# Refining a nanobody against a Paramecium Rad60/SUMO-like domain-containing protein

Target sequence: MSKDIVCTIDYPGGDKKFRVYLDSQKTPLDLMREFQPQIVQNQNKITFYFKQVVLNPNVPFLDQNIKDEDTILMNVEAEGG

Starting nanobody, numbered sequentially along the chain: EVQLQASGGGFVQPGGSLRLSCAASGSDFIILIVGWFRQAPGKEREFVSAINTLSESGSYYADSVKGRFTISRDNSKNTVYLQMNSLRAEDTATYYCAPALVSSGGPSLRYWGQGTQVTVSS

Predicted complex (target, then binder):
């Protein structure tokens, strides 16, 4: 039962929004890897939220009630020390 | 609403070159991963190439085009390019660009915009 969607990732810390394609297997952990070398420093933590609930990084987006055209909040904690 | 517009197609002879462009139109969205796909008449669409628009080191290619095609981006223009060299008759197809996910490679058709025709004739 393959299904795919396009969603918006809202990154207010960088004042940017991203359009991303998610298939049935894509997890938040997979997406974190695409952002970390490009957007954030190595020790930063990325967390994804949907409707103020933290998404489980090991569960596909589509298995966590994410639907086509939904907006997912990306938070980056740039914690020193 | 963001739309990806493919352009730059045309007629070339075998061994020739073309550069395709994929420009984003719309509001404030960045397309993180842009993919190129093609469909020849009577055939299934196929993946050609993809790029993470934040890094050129995140480029991917189908085996059939490796070494001949190069994907790149111009961040100042929000445009992704596909440089196609050493073109062959088999490359004849309508070429589309669409959002993709680099690790997956294969997006749904419903996010395609208009394509640009590439014709390679011997």
């Amino acid at each position: 039962m393959s299904k795919d969607i396009v969603c918006t990732i809202d990154y207010p810390g960088g004042d940017k929004k991203f359009r991303v394609y998610l298939d049935s297997q894509k997890t938040p952990l997979d997406l974190m890897r695409e952002f970390q070398p490009q957007i954030v420093q190595n020790q930063n933590k990325i967390t994804f939220y949907f409707k103020q609930v933290v998404l489980n990084p090991n569960v596909p987006f589509l298995d966590q009630n994410i639907k086509d055209e939904d907006t997912i909040l990306m938070n980056v904690e740039a914690e020193g020390g | 609403e963001v739309q990806l517009q493919a352009s730059g197609g045309g007629f070339v002879q075998p061994g020739g070159s073309l550069r395709l462009s994929c420009a984003a139109s719309g509001s404030d969205f960045i397309i993180l991963i842009v993919g190129w796909f093609r469909q020849a008449p009577g055939k299934e669409r196929e993946f050609v190439s993809a790029i993470n628009t934040l890094s050129e080191s995140g480029s991917y290619y189908a085996d059939s085009v490796k070494g001949r095609f190069t994907i790149s981006r111009d961040n100042s223009k929000n445009t992704v390019y596909l440089q196609m060299n050493s073109l062959r008759a088999e490359d004849t197809a309508t070429y589309y660009c669409a959002p993709a996910l680099v690790s997956s490679g294969g997006p749904s058709l419903r996010y395609w915009g208009q394509g640009t025709q590439v014709t390679v004739s011997s």

All structures and binding outcomes here come from computation, not measurement.

## 1. A100E

Is the binder variant A100E affinity-enhancing, affinity-reducing or neutral?

It is predicted to be affinity-reducing. Neither design docks convincingly, so contacts cannot explain the cost of glutamate in CDR3. The starting design remains the template, the best design so far, on which the next variant is built.

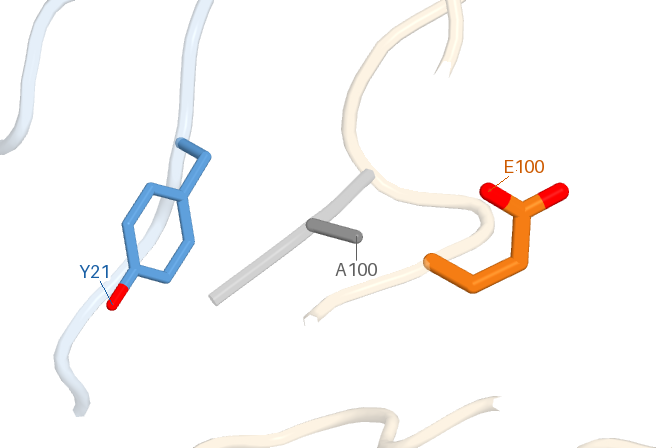
A100E near target Y21, with the old side chain gray, the new one orange and target residues blue. Dashes in these pictures mark polar contacts in a single prediction; a bond that most other predictions lack is treated as absent in the text.

## 2. L101E+S103T

Does L101E+S103T outperform the template at binding?

No, it is predicted to underperform and is dropped. These CDR3 replacements add a negative charge and a branched side chain, but without a reliable pose their roles are unknown.

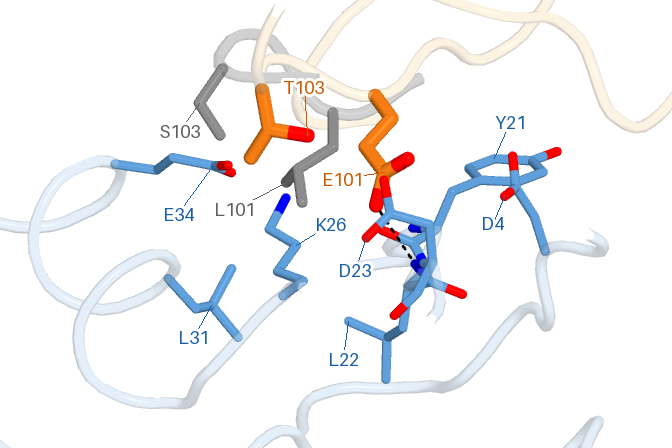
L101E+S103T with target Y21, L22, K26 and E34.

## 3. L32I+L54V

Does L32I+L54V weaken or strengthen the binder's grip?

It weakens the predicted grip, so the template stays. Leucines in CDR1 and CDR2 give way to beta-branched residues, but placement remains too uncertain to suggest a cause.

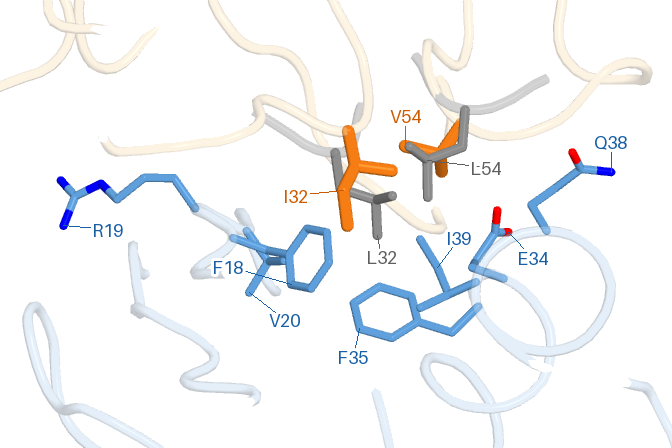
L32I+L54V with target F18, V20, F35 and Q38.

## 4. L32I+R110G

How would you classify the effect of L32I+R110G on affinity?

It is predicted to be neutral. I32 now lies against the target's hydrophobic F18, V20 and F35, while G110 in CDR3 finds no lasting partner. The template has no dependable contacts for comparison, and neither replacement is kept.

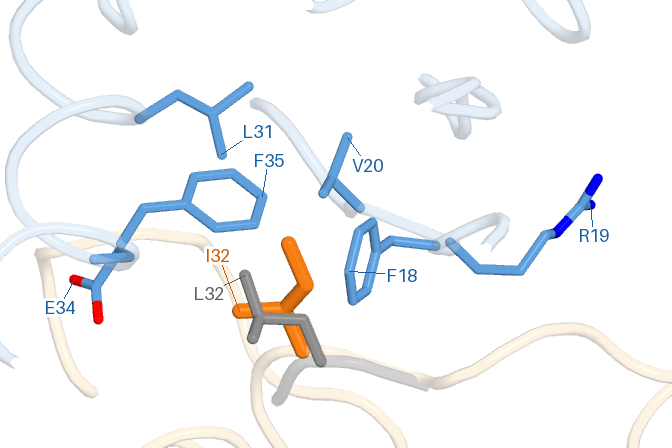
L32I with target F18, V20 and F35.

## 5. I30E

Does I30E bind better than the template?

No, it underperforms in the model and is discarded. This CDR1 position may prefer a hydrophobic residue to a charge, though neither design yields a trustworthy pose to show it.

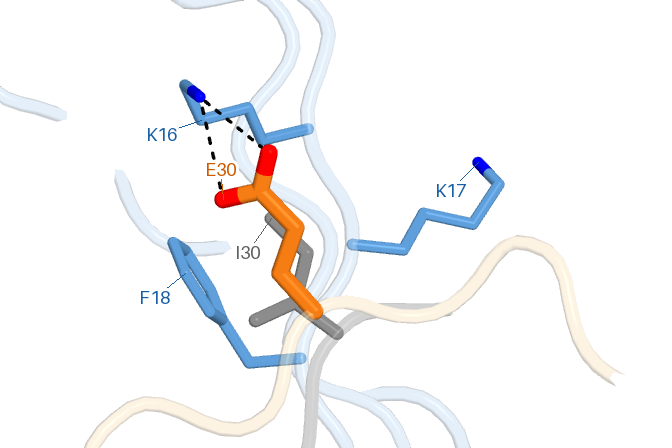
I30E with target K16, K17 and F18.

## 6. G58R

Would you expect G58R to loosen or tighten the grip?

It greatly tightens the predicted grip and becomes the template. The binder now docks in a defined way, with R58 in CDR2 forming a salt bridge to target E34 and a hydrogen bond to the backbone of target R33. A long, positive side chain plausibly anchors the loop to this helix as glycine could not.

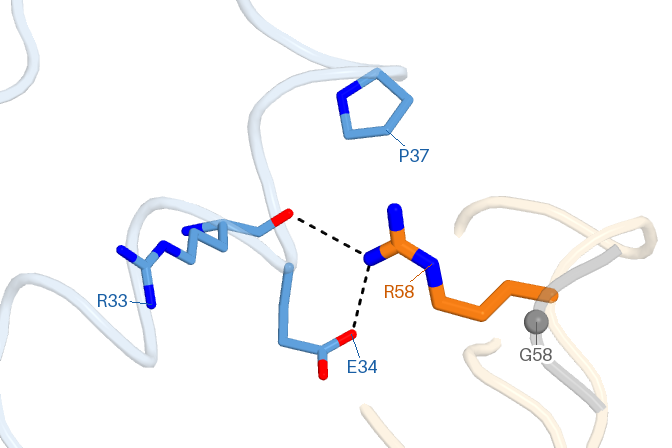
G58R with target R33, E34 and P37.

## 7. N52V+S108Y

Does N52V+S108Y enhance affinity, reduce it or leave it alone?

It sharply reduces predicted affinity and is rejected. N52 in CDR2 hydrogen-bonds to both the side chain and backbone of target E34, whereas S108 in CDR3 has no regular partner. The variant loses its defined pose. Valine's side chain cannot make those bonds, but tyrosine's bulk could also be responsible.

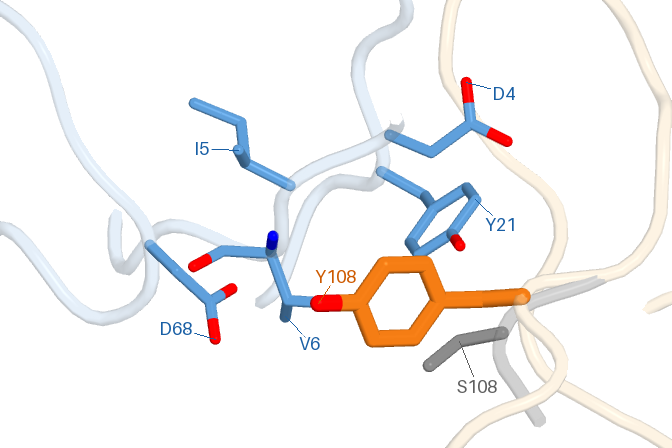
S108Y laid onto the earlier design's pose, with target D4, Y21 and D68.

## 8. Y111I

Does Y111I outperform the template?

No, they are predicted to perform alike, and Y111 stays. This CDR3 tyrosine only grazes target V6 and E69, and isoleucine only brushes target Y21, suggesting a peripheral position. Elsewhere, L109 gains contact with target M1, while R58 loses its bond to target R33.

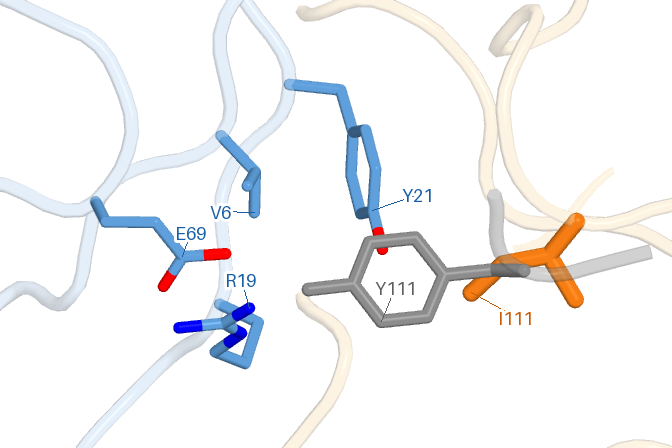
Y111I with target V6, Y21 and E69.

## 9. A100V

Does A100V weaken or strengthen the hold on the target?

It weakens the modelled hold, so alanine remains. Both residues merely skim target Y21, leaving the loss unexplained by contacts.

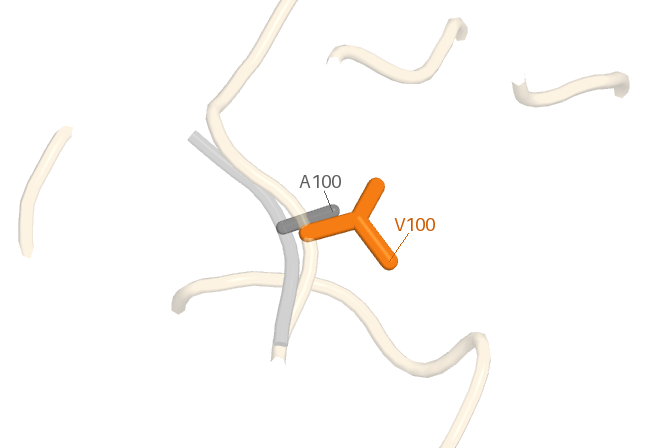
A100V, with no target residue close enough to draw.

## 10. L54Y+S103G

Is L54Y+S103G affinity-enhancing, affinity-reducing or neutral?

It is predicted to be affinity-enhancing, and both replacements enter the template. Y54 keeps leucine's contacts with target F18 and F35 and trades Q38 for K16. G103 preserves a hydrogen bond to target E34, using its backbone.

Elsewhere, L32 reaches target F18, S55 bonds to the backbone of target E34, and the L109 backbone bonds to target D4. An aromatic ring may suit the phenylalanine patch, or glycine may let CDR3 settle; their effects cannot be separated.

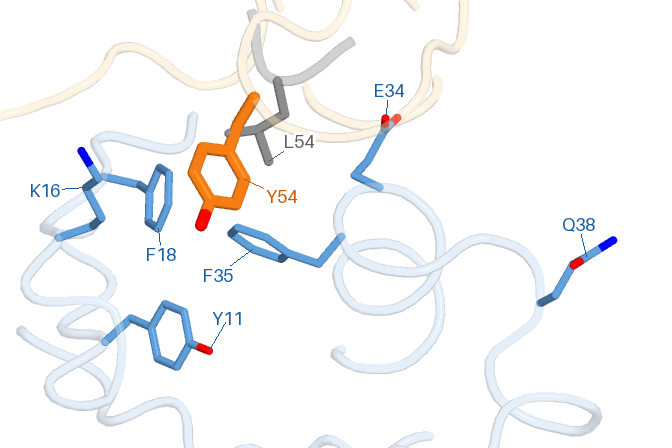
L54Y with target K16, F18, F35 and Q38.

## 11. L32M+S104L

Does L32M+S104L beat the template at binding?

No, it is expected to underperform and is set aside. M32 retains the backbone bond to target R19 and contact with V20 and F35, but exchanges target F18 for L31 and E34. Position 104 loses its faint contact with target K26. Methionine may fit the patch less well, although either replacement could be at fault.

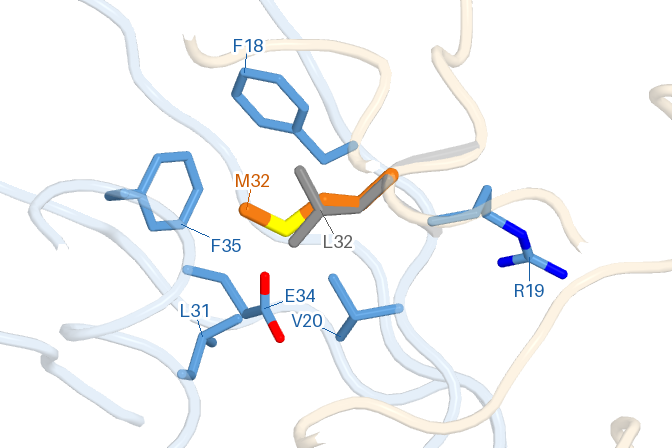
L32M with target F18, V20, L31 and F35.

## 12. I31V

Is the grip weaker or stronger with I31V?

Neither: the predicted grip is essentially unchanged, and the template stands. I31 lightly touches target R19 and Y21, and valine just R19, so the missing methyl group probably contributes little.

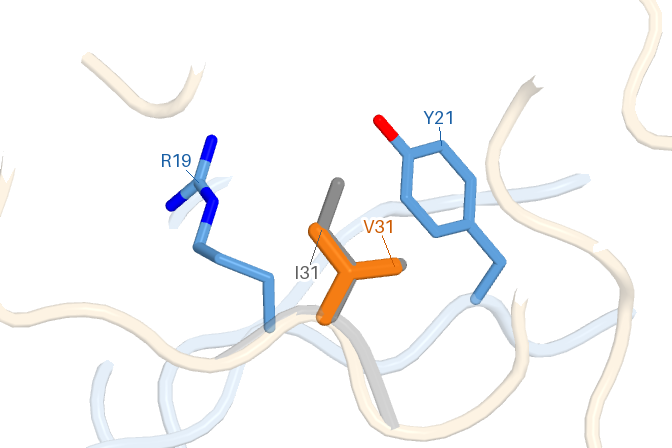
I31V with target R19 and Y21.

## 13. N52H+L101S

How should N52H+L101S be classified for affinity?

It is affinity-reducing in the model and is not kept. H52 rests against target E34 without asparagine's hydrogen bonds. S101 still touches target Y21 and bonds to K26 and E34, but gives up leucine's packing against target D4 and L22.

Neighbouring V102 loses its bonds to target Y21 and K26 and its contact with L22. These losses apparently outweigh new packing by binder I31, E56 and Y111.

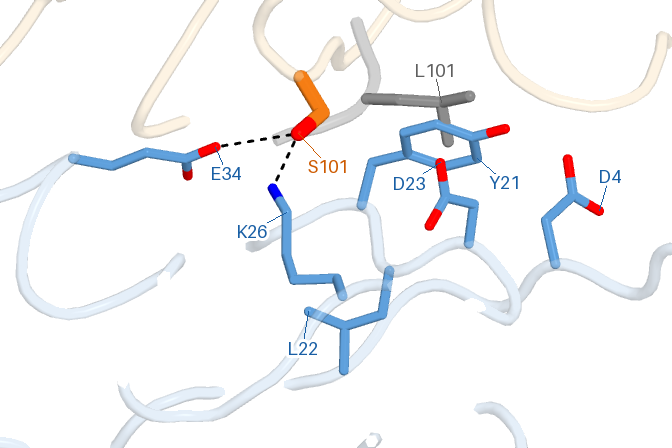
L101S with target Y21, L22, K26 and E34.

## 14. F29L+L109W

Does F29L+L109W outperform the template?

No, it is predicted to underperform badly and is dropped. L29 keeps target K17 and R19 but no longer reaches T8. W109 loses leucine's contact with target S2 and the backbone bond to target D4. Binder S55, L101 and V102 also shed contacts, suggesting a wider disturbance that cannot be assigned to one replacement.

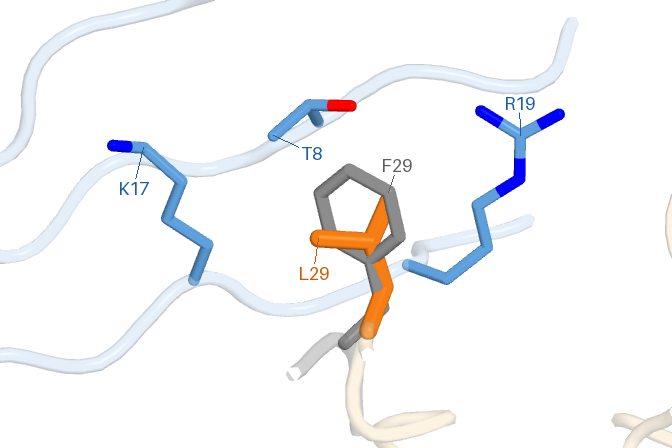
F29L with target T8, K17 and R19.

## 15. I31F+L32N

Would I31F+L32N weaken or strengthen the grip?

It greatly weakens the predicted grip, and the template is retained. No reliable pose survives. Polar asparagine probably suits target F18, V20 and F35 poorly compared with leucine, though a bulky ring at the lightly engaged position 31 may also interfere.

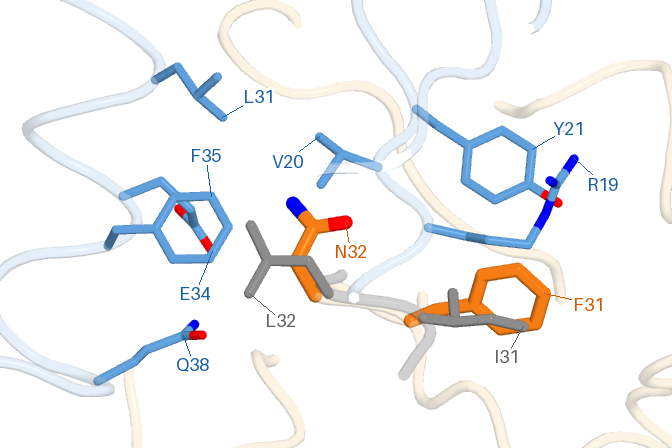
I31F+L32N with target R19, V20, Y21 and F35.

## 16. S55N+L109G

Does S55N+L109G raise affinity, lower it or make no difference?

It raises predicted affinity and becomes the template. N55 bonds to the target backbone at Q36 instead of E34, giving up serine's contact with target F35. G109 loses contact with target S2 but keeps the backbone bond to D4, which needs no side chain. R58 adds packing against target E34. A better seating of CDR2 is one possible cause, but neither replacement is tested alone.

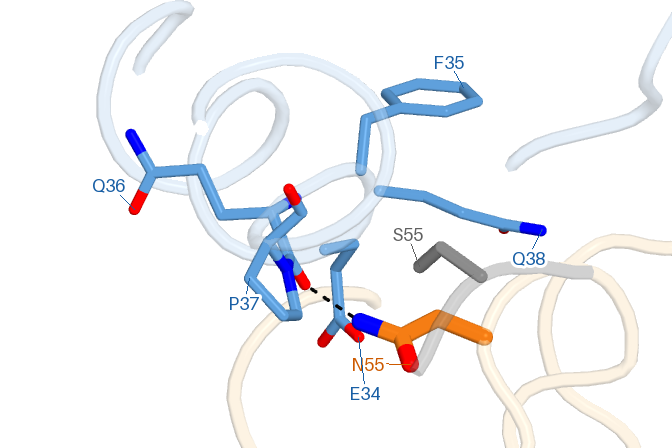
S55N with target E34, F35 and Q36.

## 17. V102M+G109R

Does V102M+G109R bind better than the template?

No, its computed binding is poorer, so neither replacement stays. M102 keeps the backbone pairing with target Y21 and extends its packing to K26 and E34, but loses the hydrogen bond to target K26. R109 only repeats glycine's bond to target D4, and L101 parts from target D23. The added bulk may unsettle CDR3.

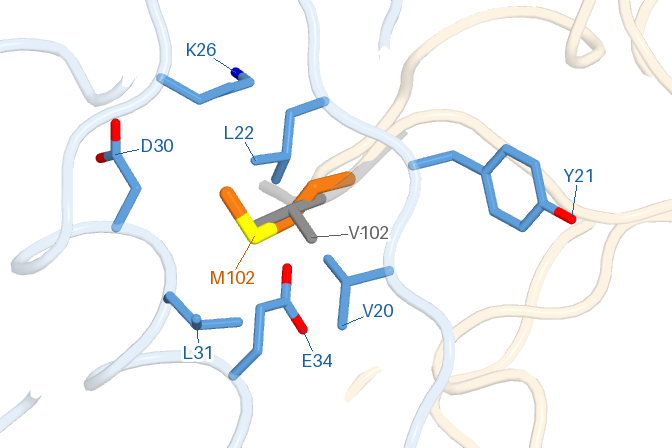
V102M with target Y21, L22, K26 and L31.

## 18. F29I+S104T

Does F29I+S104T loosen or tighten the grip?

Neither: the modelled grip is about the same, and the template is kept. I29 holds target K17 and R19 while swapping T8 for F18, and T104 lacks serine's glancing contact with target K26. New packing of N55 and R58 against target P37 may offset L101 leaving target D23.

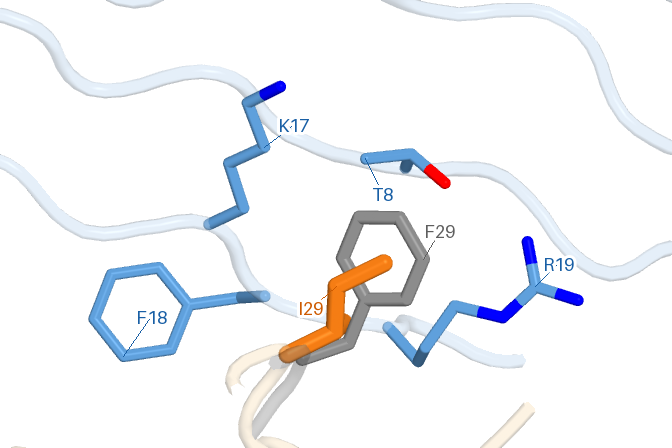
F29I with target T8, K17, F18 and R19.

## The final design and what the target wants

The best design carries L54Y+S55N+G58R+S103G+L109G. It is predicted to bind far better than the start, with moderate confidence in its interface.

Final sequence: EVQLQASGGGFVQPGGSLRLSCAASGSDFIILIVGWFRQAPGKEREFVSAINTYNESRSYYADSVKGRFTISRDNSKNTVYLQMNSLRAEDTATYYCAPALVGSGGPSGRYWGQGTQVTVSS

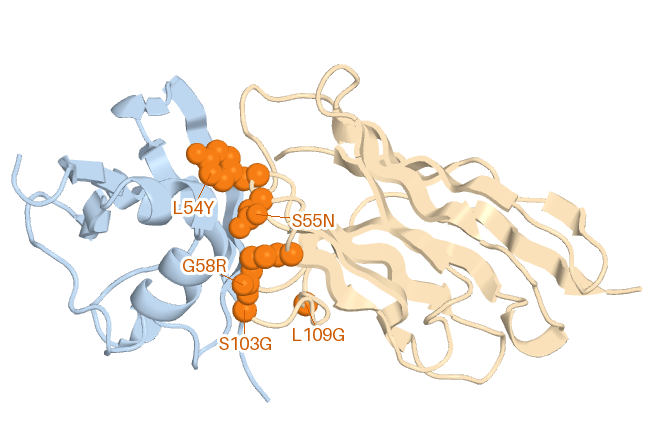
The final complex, with the target pale blue, the binder pale orange and side chains that differ from the start as orange spheres.

The predictions favor surrounding the target's helical E34 with polar partners: a positive R58, hydrogen-bonding N52 and Y60, and the G103 backbone. G58R is the only replacement that improves predicted binding in isolation.

They also favor hydrophobic cover for target F18 and F35, supplied by L32 and Y54, and for target Y21 and L22, supplied by L101 and V102. Binder I30, L32 and V102 pair their backbones with the target strand at K17, R19 and Y21. At the edges, N55 and G109 hydrogen-bond to target Q36 and D4 respectively, and R110 forms a salt bridge with target D68.

Modest replacements at binder positions 31 and 111 appear tolerated. The models disfavor glutamate at 30, and glutamate or valine at 100. Less certainly, because the evidence comes from paired replacements, they discourage losing N52, putting polar residues at 32 or 101, and adding bulk at 102, 108 or 109.